Interviewer: The target is a bacterial member of the TIGR00153 protein family, and the binder is a nanobody, with each chain numbered straight through from its first residue.
Target sequence: MLKKSFFGGKIEQEVIEKMKRHIEFLCSAFETFKTAMVNQDKELMSSVSDLEREGDIVRREIASSIYEGAFLPFLRPNICKFVEIVDDAFDVVEDAALEYTDVELDDKIKDDCAKIADMNLKMCEMLLIAFESLLSGEDLREKTLAIRIYEKKIDEIKFDLIKKLRAKEVKRFWEGKILSDFIFYLTNISDLIEDASDYLQIINVSLR
Starting nanobody: EVQLVESGGGLVQAGGSLRLSCVASGITIGDDLMAWYRQPPGNERDWVATILGDDLFYADSVKGRFTVSRDNAKNTLYLQMNSLEPEDTATYYCWDFENMIWGQGTLVTVSS

Predicted structure:
Amino acid sequence: MLKKSFFGGKIEQEVIEKMKRHIEFLCSAFETFKTAMVNQDKELMSSVSDLEREGDIVRREIASSIYEGAFLPFLRPNICKFVEIVDDAFDVVEDAALEYTDVELDDKIKDDCAKIADMNLKMCEMLLIAFESLLSGEDLREKTLAIRIYEKKIDEIKFDLIKKLRAKEVKRFWEGKILSDFIFYLTNISDLIEDASDYLQIINVSLR
Amino acid sequence: EVQLVESGGGLVQAGGSLRLSCVASGITIGDDLMAWYRQPPGNERDWVATILGDDLFYADSVKGRFTVSRDNAKNTLYLQMNSLEPEDTATYYCWDFENMIWGQGTLVTVSS
């Protein structure tokens, strides 16, 4: 494997460390979200926005370094897209966190949401492992497969949640809207993580 | 300390069957995302099968011949390998995605 030669420059190594940190902040945001939801801790949930802001700072530093010439031109579009998708996942988990403060979850919906939050965290942790595998030249296929398996399981839970929502009587429109938006944000994080893992595979193939 | 220990490998004739075991200690495997991999002699490690809760996934080369299962009472992951072919010759590894731990592997040799 010649992947280290494509990432071996000093500026590339600095950007790679920032990319790793960016994913680590995302994992921290998902862990915070999960813990806050399980403990019904609205103050802890509000700290998700602090982690989103930290992620945005790192994203801007990465973009600046690519603008200054990091990586070979054929790698830049897919690296930029990967970073953009990770940043989108920050935005969606923050939106879920903000809706959480106004949402009321019955016990059955709450349990399904906790499972999804846990799997979102596990998917993010696997994304970090997949990123490290790309850098070391290890096979990505098992890691991206694991991400797709989690996403499929989340989609199954989402289908059941939608059935529960459609059967639910709500007395106020905005109560239903807030609940629906929360479920949408929470259940769509996995699509973004899966998309990010697909871009790691695209980068990996282009390094052959 | 968390460990995965594979066993059940050996020499078998083509068309035969083997059952591999992966015993976990230091954790409860429960619903963990776990997998079997294999490394043929002189080649890279290849994915074989994955289990998440009740969901089972297989590589195309083993689908219909291999079955992954787990027994939570014994804290053990299994790989039932039927209709073995010489191309299945490899060291088989167990992997736990949640704890990021490999076992040491068990050698399977399929003779023609």
The structures and the binding outcomes discussed here are all computed; none has been measured in a laboratory. Round one is aspartate 55 to lysine. What does that residue do beforehand?

Designer: Asp55 sits in CDR2, but the parent, here the starting design, has no pose reliable enough to say what it touches. The mutation turns a negative side chain into a positive one. It ranks worse in the prediction, so the parent stays. The mutant has no trustworthy pose either, so contacts can't explain the drop.

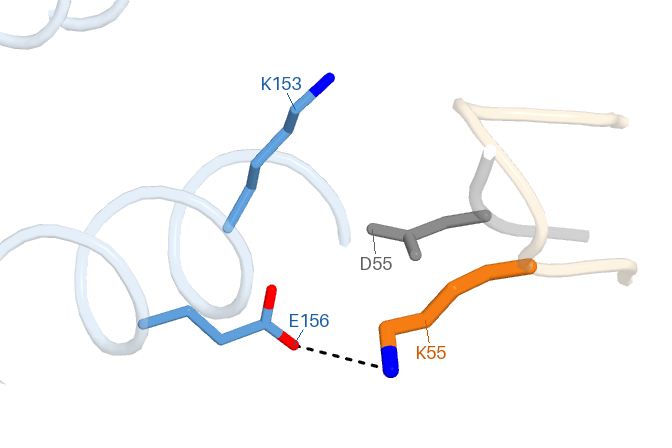
Aspartate 55 to lysine, with the old side chain in gray, the new one in orange, and target residues Lys153 and Glu156 in blue. Only one of the repeated predictions is pictured each time, with dashes for its possible hydrogen bonds; some don't hold up in repeat predictions, and the text doesn't count them.

Interviewer: Next is leucine 33 to glutamate. What changes?

Designer: Leu33 is in CDR1, and its partners are equally unclear. A greasy side chain gives way to a negative one. The calculation neither favors nor disfavors it: the two designs rank about level, and the parent is kept. With no dependable pose, I can't say why the swap is neutral.

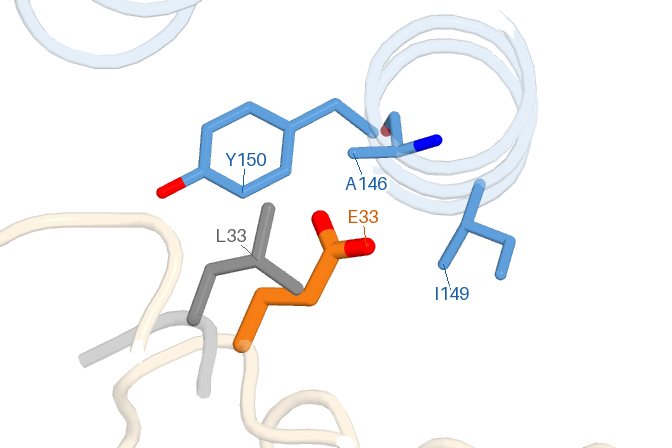
Leucine 33 to glutamate, with target residues Ala146, Ile149 and Tyr150.

Interviewer: Then glutamate 98 to aspartate, which keeps the charge.

Designer: Yes, it keeps the charge on a side chain one carbon shorter, in CDR3. What Glu98 touches is still unknown. The predicted effect is negative, and the mutation is dropped. Length may matter here, but no contact is available to confirm it.

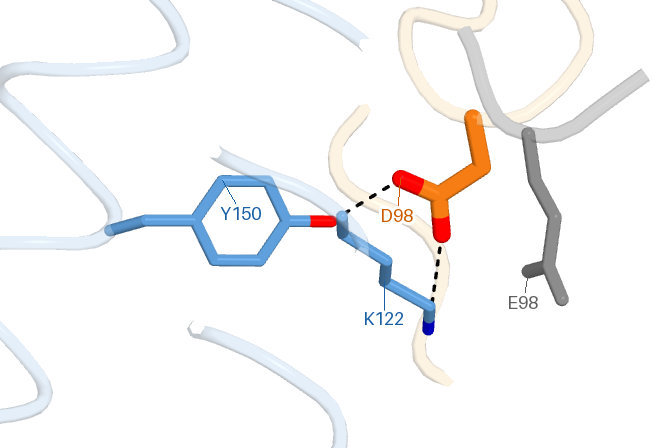
Glutamate 98 to aspartate, with target residues Lys122 and Tyr150.

Interviewer: Position 33 comes up again, this time leucine to arginine.

Designer: So a long, positive side chain replaces Leu33, whose contacts remain unresolved. By the model, this version is less likely to bind, and the parent stands. Again there is no pose to rely on, so the cause is open.

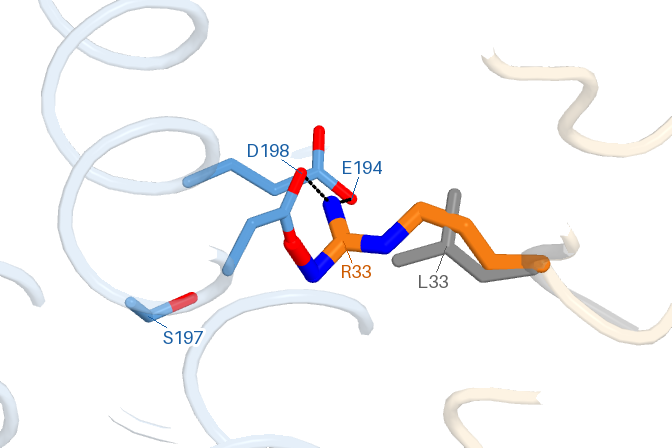
Leucine 33 to arginine, with the old binder laid onto the new pose and target residues Glu194, Ser197 and Asp198.

Interviewer: And phenylalanine 57 to tyrosine?

Designer: Phe57 is in CDR2, also without a readable contact. The mutation keeps the aromatic ring and adds a hydroxyl. It is strongly favored by the calculation and becomes the new parent. Contacts can now be read: Tyr57 rests against the target's Ile149 and Lys152. A ring with a polar end probably suits a spot where a greasy residue neighbors a charged one.

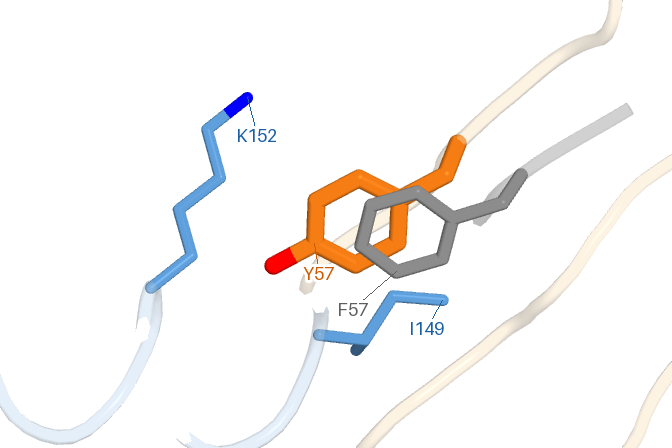
Phenylalanine 57 to tyrosine, with target residues Ile149 and Lys152.

Interviewer: The following round pairs glycine 30 to serine with leucine 33 to phenylalanine. What were those two doing?

Designer: Both are in CDR1. Gly30 has no steady contact with the target, while Leu33 now sits against Ala146, Ile149 and Tyr150. The pair ranks better in the prediction, and both mutations carry forward. Phe33 keeps the same three neighbors, and Ser30 still touches nothing steadily. Elsewhere, the binder's Glu44 reaches Arg141 and Trp47 reaches Ile149, while Glu98 loses Lys122 and a hydrogen bond to Tyr150. The larger, aromatic Phe33 may cover the greasy patch better, though the round doesn't separate the two mutations.

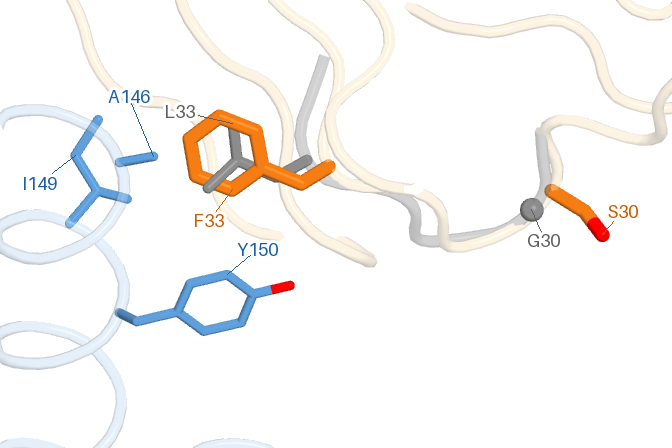
Glycine 30 to serine and leucine 33 to phenylalanine, with target residues Ala146, Ile149 and Tyr150.

Interviewer: Now threonine 28 to serine, together with tyrosine 57 back to phenylalanine.

Designer: Thr28, near CDR1, has no steady contact, and Tyr57 lies on Ile149. The predicted effect is strongly negative, so the parent keeps both residues. Phe57 still covers Ile149, and Ser28 remains idle, but in CDR3 Phe97 loses Ala146 and Met100 loses Met126. Losing the hydroxyl at 57 is a likely culprit, since adding it alone helped earlier, but this pair can't prove it.

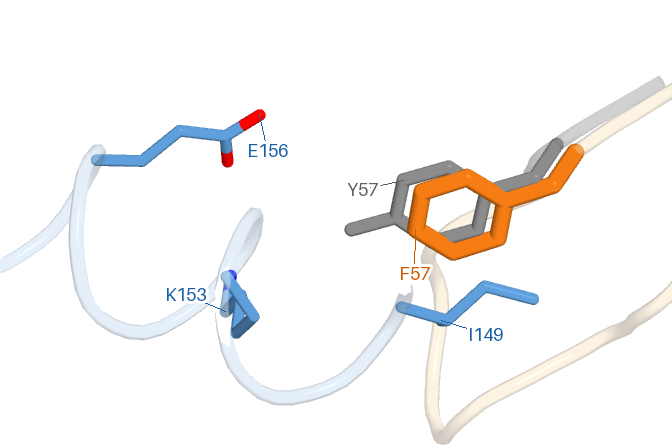
Tyrosine 57 to phenylalanine, with target residues Ile149, Lys153 and Glu156.

Interviewer: What about phenylalanine 33 to leucine with leucine 52 to glycine?

Designer: Phe33 covers Ala146, Ile149 and Tyr150; Leu52, in CDR2, touches Tyr150 and Lys153. By the model, the double mutant is far less likely to bind, and it is set aside. It has no dependable pose at all. Both mutations remove greasy bulk, which probably weakens the same surface, but their shares can't be divided.

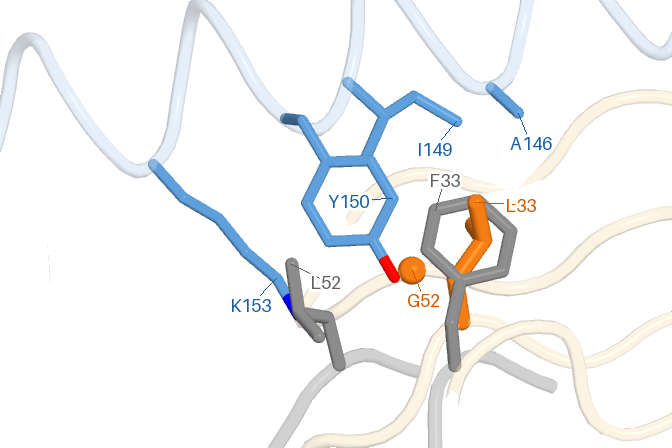
Phenylalanine 33 to leucine and leucine 52 to glycine, with target residues Ala146, Ile149, Tyr150 and Lys153.

Interviewer: Threonine 50 to valine and methionine 100 to leucine look like gentle swaps. What do the old residues hold?

Designer: Thr50, in CDR2, contacts Ile149. Met100, in CDR3, contacts Met126, Ile129 and Lys143. Gentle or not, the calculation heavily disfavors the pair, and the parent is unchanged. Val50 is only marginally near Leu145 and Ile149, and Leu100 keeps Ile129 alone. Trp47 also loses Ile149, and Trp95 loses Ala146. The lost contacts fit the result, but the chemistry doesn't show which swap starts the damage.

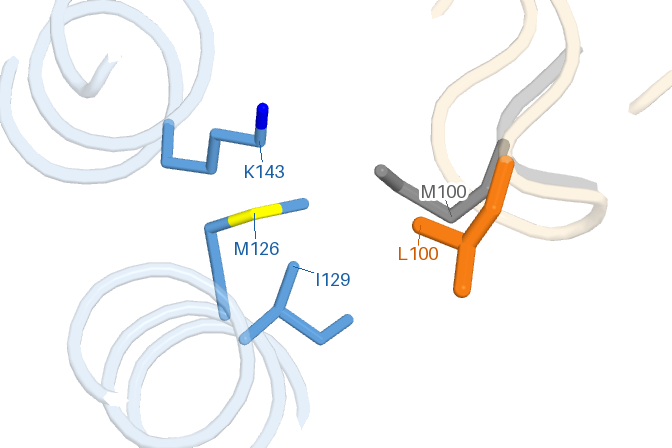
Methionine 100 to leucine, with target residues Met126, Ile129 and Lys143.

Interviewer: A single mutation next: leucine 56 to glycine.

Designer: Leu56 is in CDR2 and has no steady contact with the target. Removing its side chain ranks better in the prediction, and glycine 56 joins the parent. Gly56 touches nothing either, but neighboring Tyr57 gains a hydrogen bond to Glu156, while Glu44 loses Arg141. Glycine makes a loop more flexible, which may help Tyr57 settle.

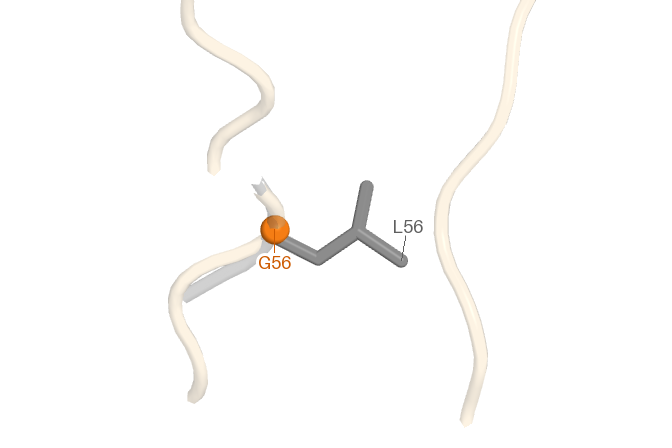
Leucine 56 to glycine, where no target residue lies close enough to be drawn.

Interviewer: Then phenylalanine 33 to tyrosine, with phenylalanine 97 to isoleucine.

Designer: Phe33 still covers Ala146, Ile149 and Tyr150, and Phe97 touches Lys122, Met126, Ala146 and Tyr150. The predicted effect is positive, and both mutations are carried forward. Tyr33 keeps all three neighbors; Ile97 keeps only Met126, and Met100 loses that same methionine. Meanwhile Asp32, in CDR1, gains contact with Lys122 and Tyr150, including a hydrogen bond to the tyrosine. The smaller Ile97 may leave room for Asp32 beside the oppositely charged Lys122, but the two mutations can't be credited separately.

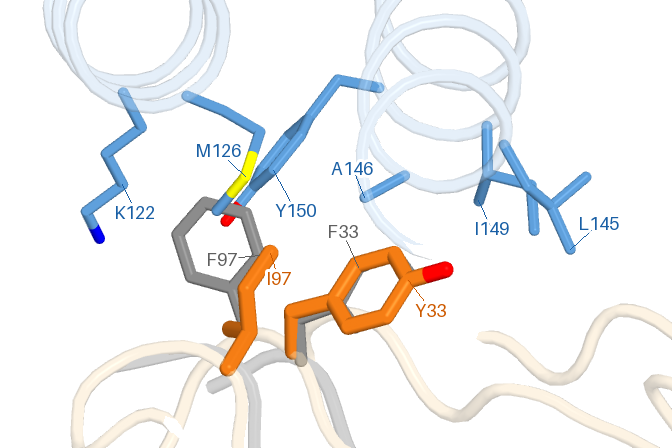
Phenylalanine 33 to tyrosine and phenylalanine 97 to isoleucine, with target residues Lys122, Met126, Leu145, Ala146, Ile149 and Tyr150.

Interviewer: What if both tyrosines, 33 and 57, become phenylalanine?

Designer: Tyr33 has its usual three neighbors. Tyr57 touches Ile149, Lys152, Lys153 and Glu156, with a hydrogen bond to that glutamate. Without the two hydroxyls, the design ranks far worse by the model, so the tyrosines stay. Phe33 keeps its neighbors, but Phe57 keeps only Ile149 and Lys152. Asp32 loses its salt bridge to Lys122 and its hydrogen bond to Tyr150; Glu98 takes over Lys122, and Ile97 gains Ala146. A phenylalanine side chain can't hydrogen-bond to Glu156, which probably accounts for part of the loss.

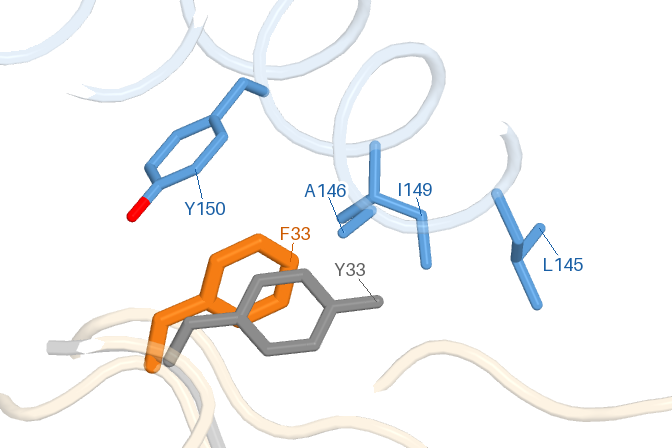
Tyrosine 33 to phenylalanine, with target residues Leu145, Ala146, Ile149 and Tyr150.

Interviewer: Next, tyrosine 33 to leucine and aspartate 55 to glycine.

Designer: Tyr33 is as before. Asp55 forms a salt bridge with Lys153, although it also sits near the like-charged Glu156. The calculation disfavors this pair strongly, and the parent holds. Leu33 loses Ile149, and Gly55 has no steady contact. Asp32 again gives up Lys122 to Glu98 and loses its bond to Tyr150, while Ile97 gains Ala146. Glycine has no charge to offer Lys153, a plausible part of the cost.

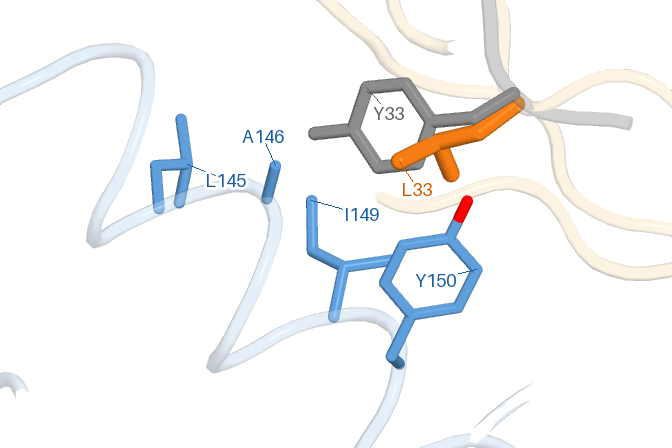
Tyrosine 33 to leucine, with target residues Leu145, Ala146, Ile149 and Tyr150.

Interviewer: And aspartate 32 to asparagine with leucine 52 to valine?

Designer: Asp32 has its salt bridge to Lys122 and hydrogen bond to Tyr150. Leu52 touches Ile149, Tyr150 and Lys153, and its backbone hydrogen-bonds to Lys153. The double mutant is less likely to bind, by the model, and isn't kept. Asn32 has no steady contact, and Val52 retains only Tyr150. Asparagine is neutral, so it can't replace the salt bridge, but the shorter Val52 may share the blame.

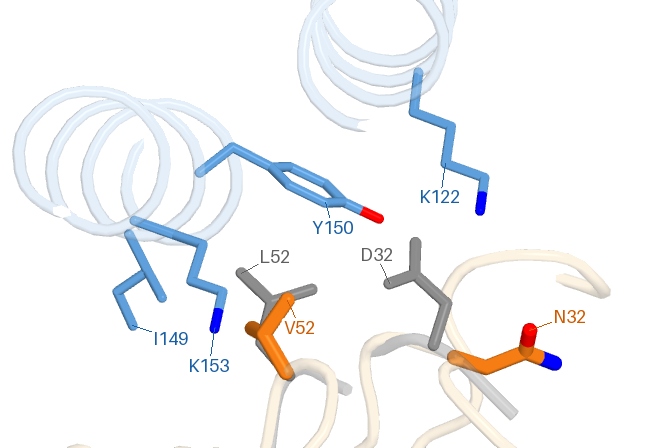
Aspartate 32 to asparagine and leucine 52 to valine, with target residues Lys122, Ile149, Tyr150 and Lys153.

Interviewer: How about aspartate 32 to tyrosine with tyrosine 33 to isoleucine?

Designer: Those residues hold the contacts already described: Asp32 on Lys122 and Tyr150, Tyr33 on Ala146, Ile149 and Tyr150. The predicted effect is strongly negative, and the parent remains. Tyr32 only grazes Asp118 and Tyr150, and Ile33 loses Ile149. Leu52's backbone bond to Lys153 disappears, and Ile97 trades Met126 for Ala146. Glu98 does pair with Lys122, but that evidently doesn't compensate. Part of the reason may be that position 32 no longer carries a negative charge.

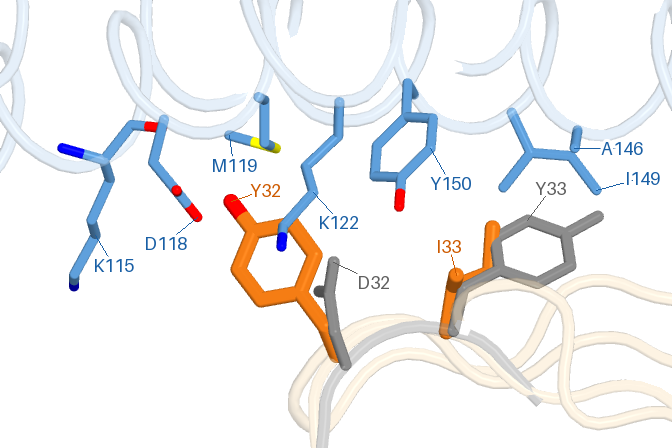
Aspartate 32 to tyrosine and tyrosine 33 to isoleucine, with target residues Lys115, Asp118, Met119, Lys122, Ala146, Ile149 and Tyr150.

Interviewer: So which design ends up best?

Designer: The one carrying serine 30, tyrosine 33, glycine 56, tyrosine 57 and isoleucine 97. It ranks far better than the start, with a confident predicted interface.
Best design: EVQLVESGGGLVQAGGSLRLSCVASGITISDDYMAWYRQPPGNERDWVATILGDDGYYADSVKGRFTVSRDNAKNTLYLQMNSLEPEDTATYYCWDIENMIWGQGTLVTVSS

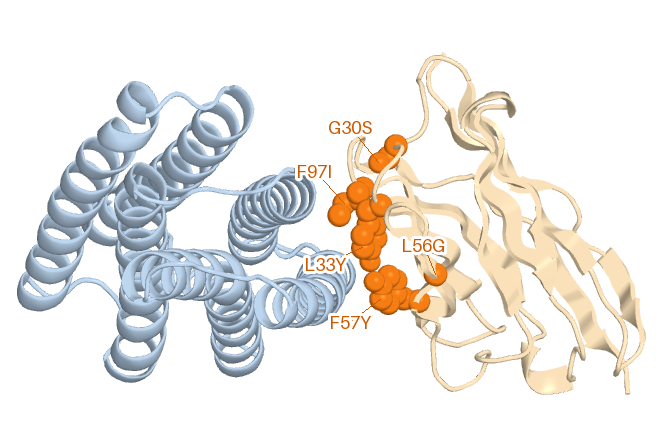
The whole complex, with the target in pale blue, the binder in pale orange, and the side chains that differ from the start as orange spheres.

Interviewer: What does this target want from a binder?

Designer: The predictions favor a greasy center with charged and polar partners around it. The center is the target's Ala146, Ile149 and Tyr150, with Met126, Ile129 and Leu145 nearby. Position 33 faces it and seems to need an aromatic; smaller leucine or isoleucine appears only in losing pairs, and arginine ranked worse in the starting design. Position 57 has the clearest lesson: tyrosine beats phenylalanine when changed alone, and both paired reversals lose heavily.

Around that center, aspartate suits 32, opposite Lys122, and 55, opposite Lys153. Lysine at 55 ranked worse by itself; the other evidence at these two positions comes from pairs. Leucine at 52, threonine at 50 and methionine at 100 are best left alone, again on paired evidence. Glycine works at 56, where leucine had no partner. Isoleucine at 97 is acceptable, though it was tested only alongside tyrosine 33.

What to avoid, then, is trimming the greasy contacts, stripping the hydroxyl from Tyr57, or neutralizing the aspartates. Whether the design truly binds is still unknown.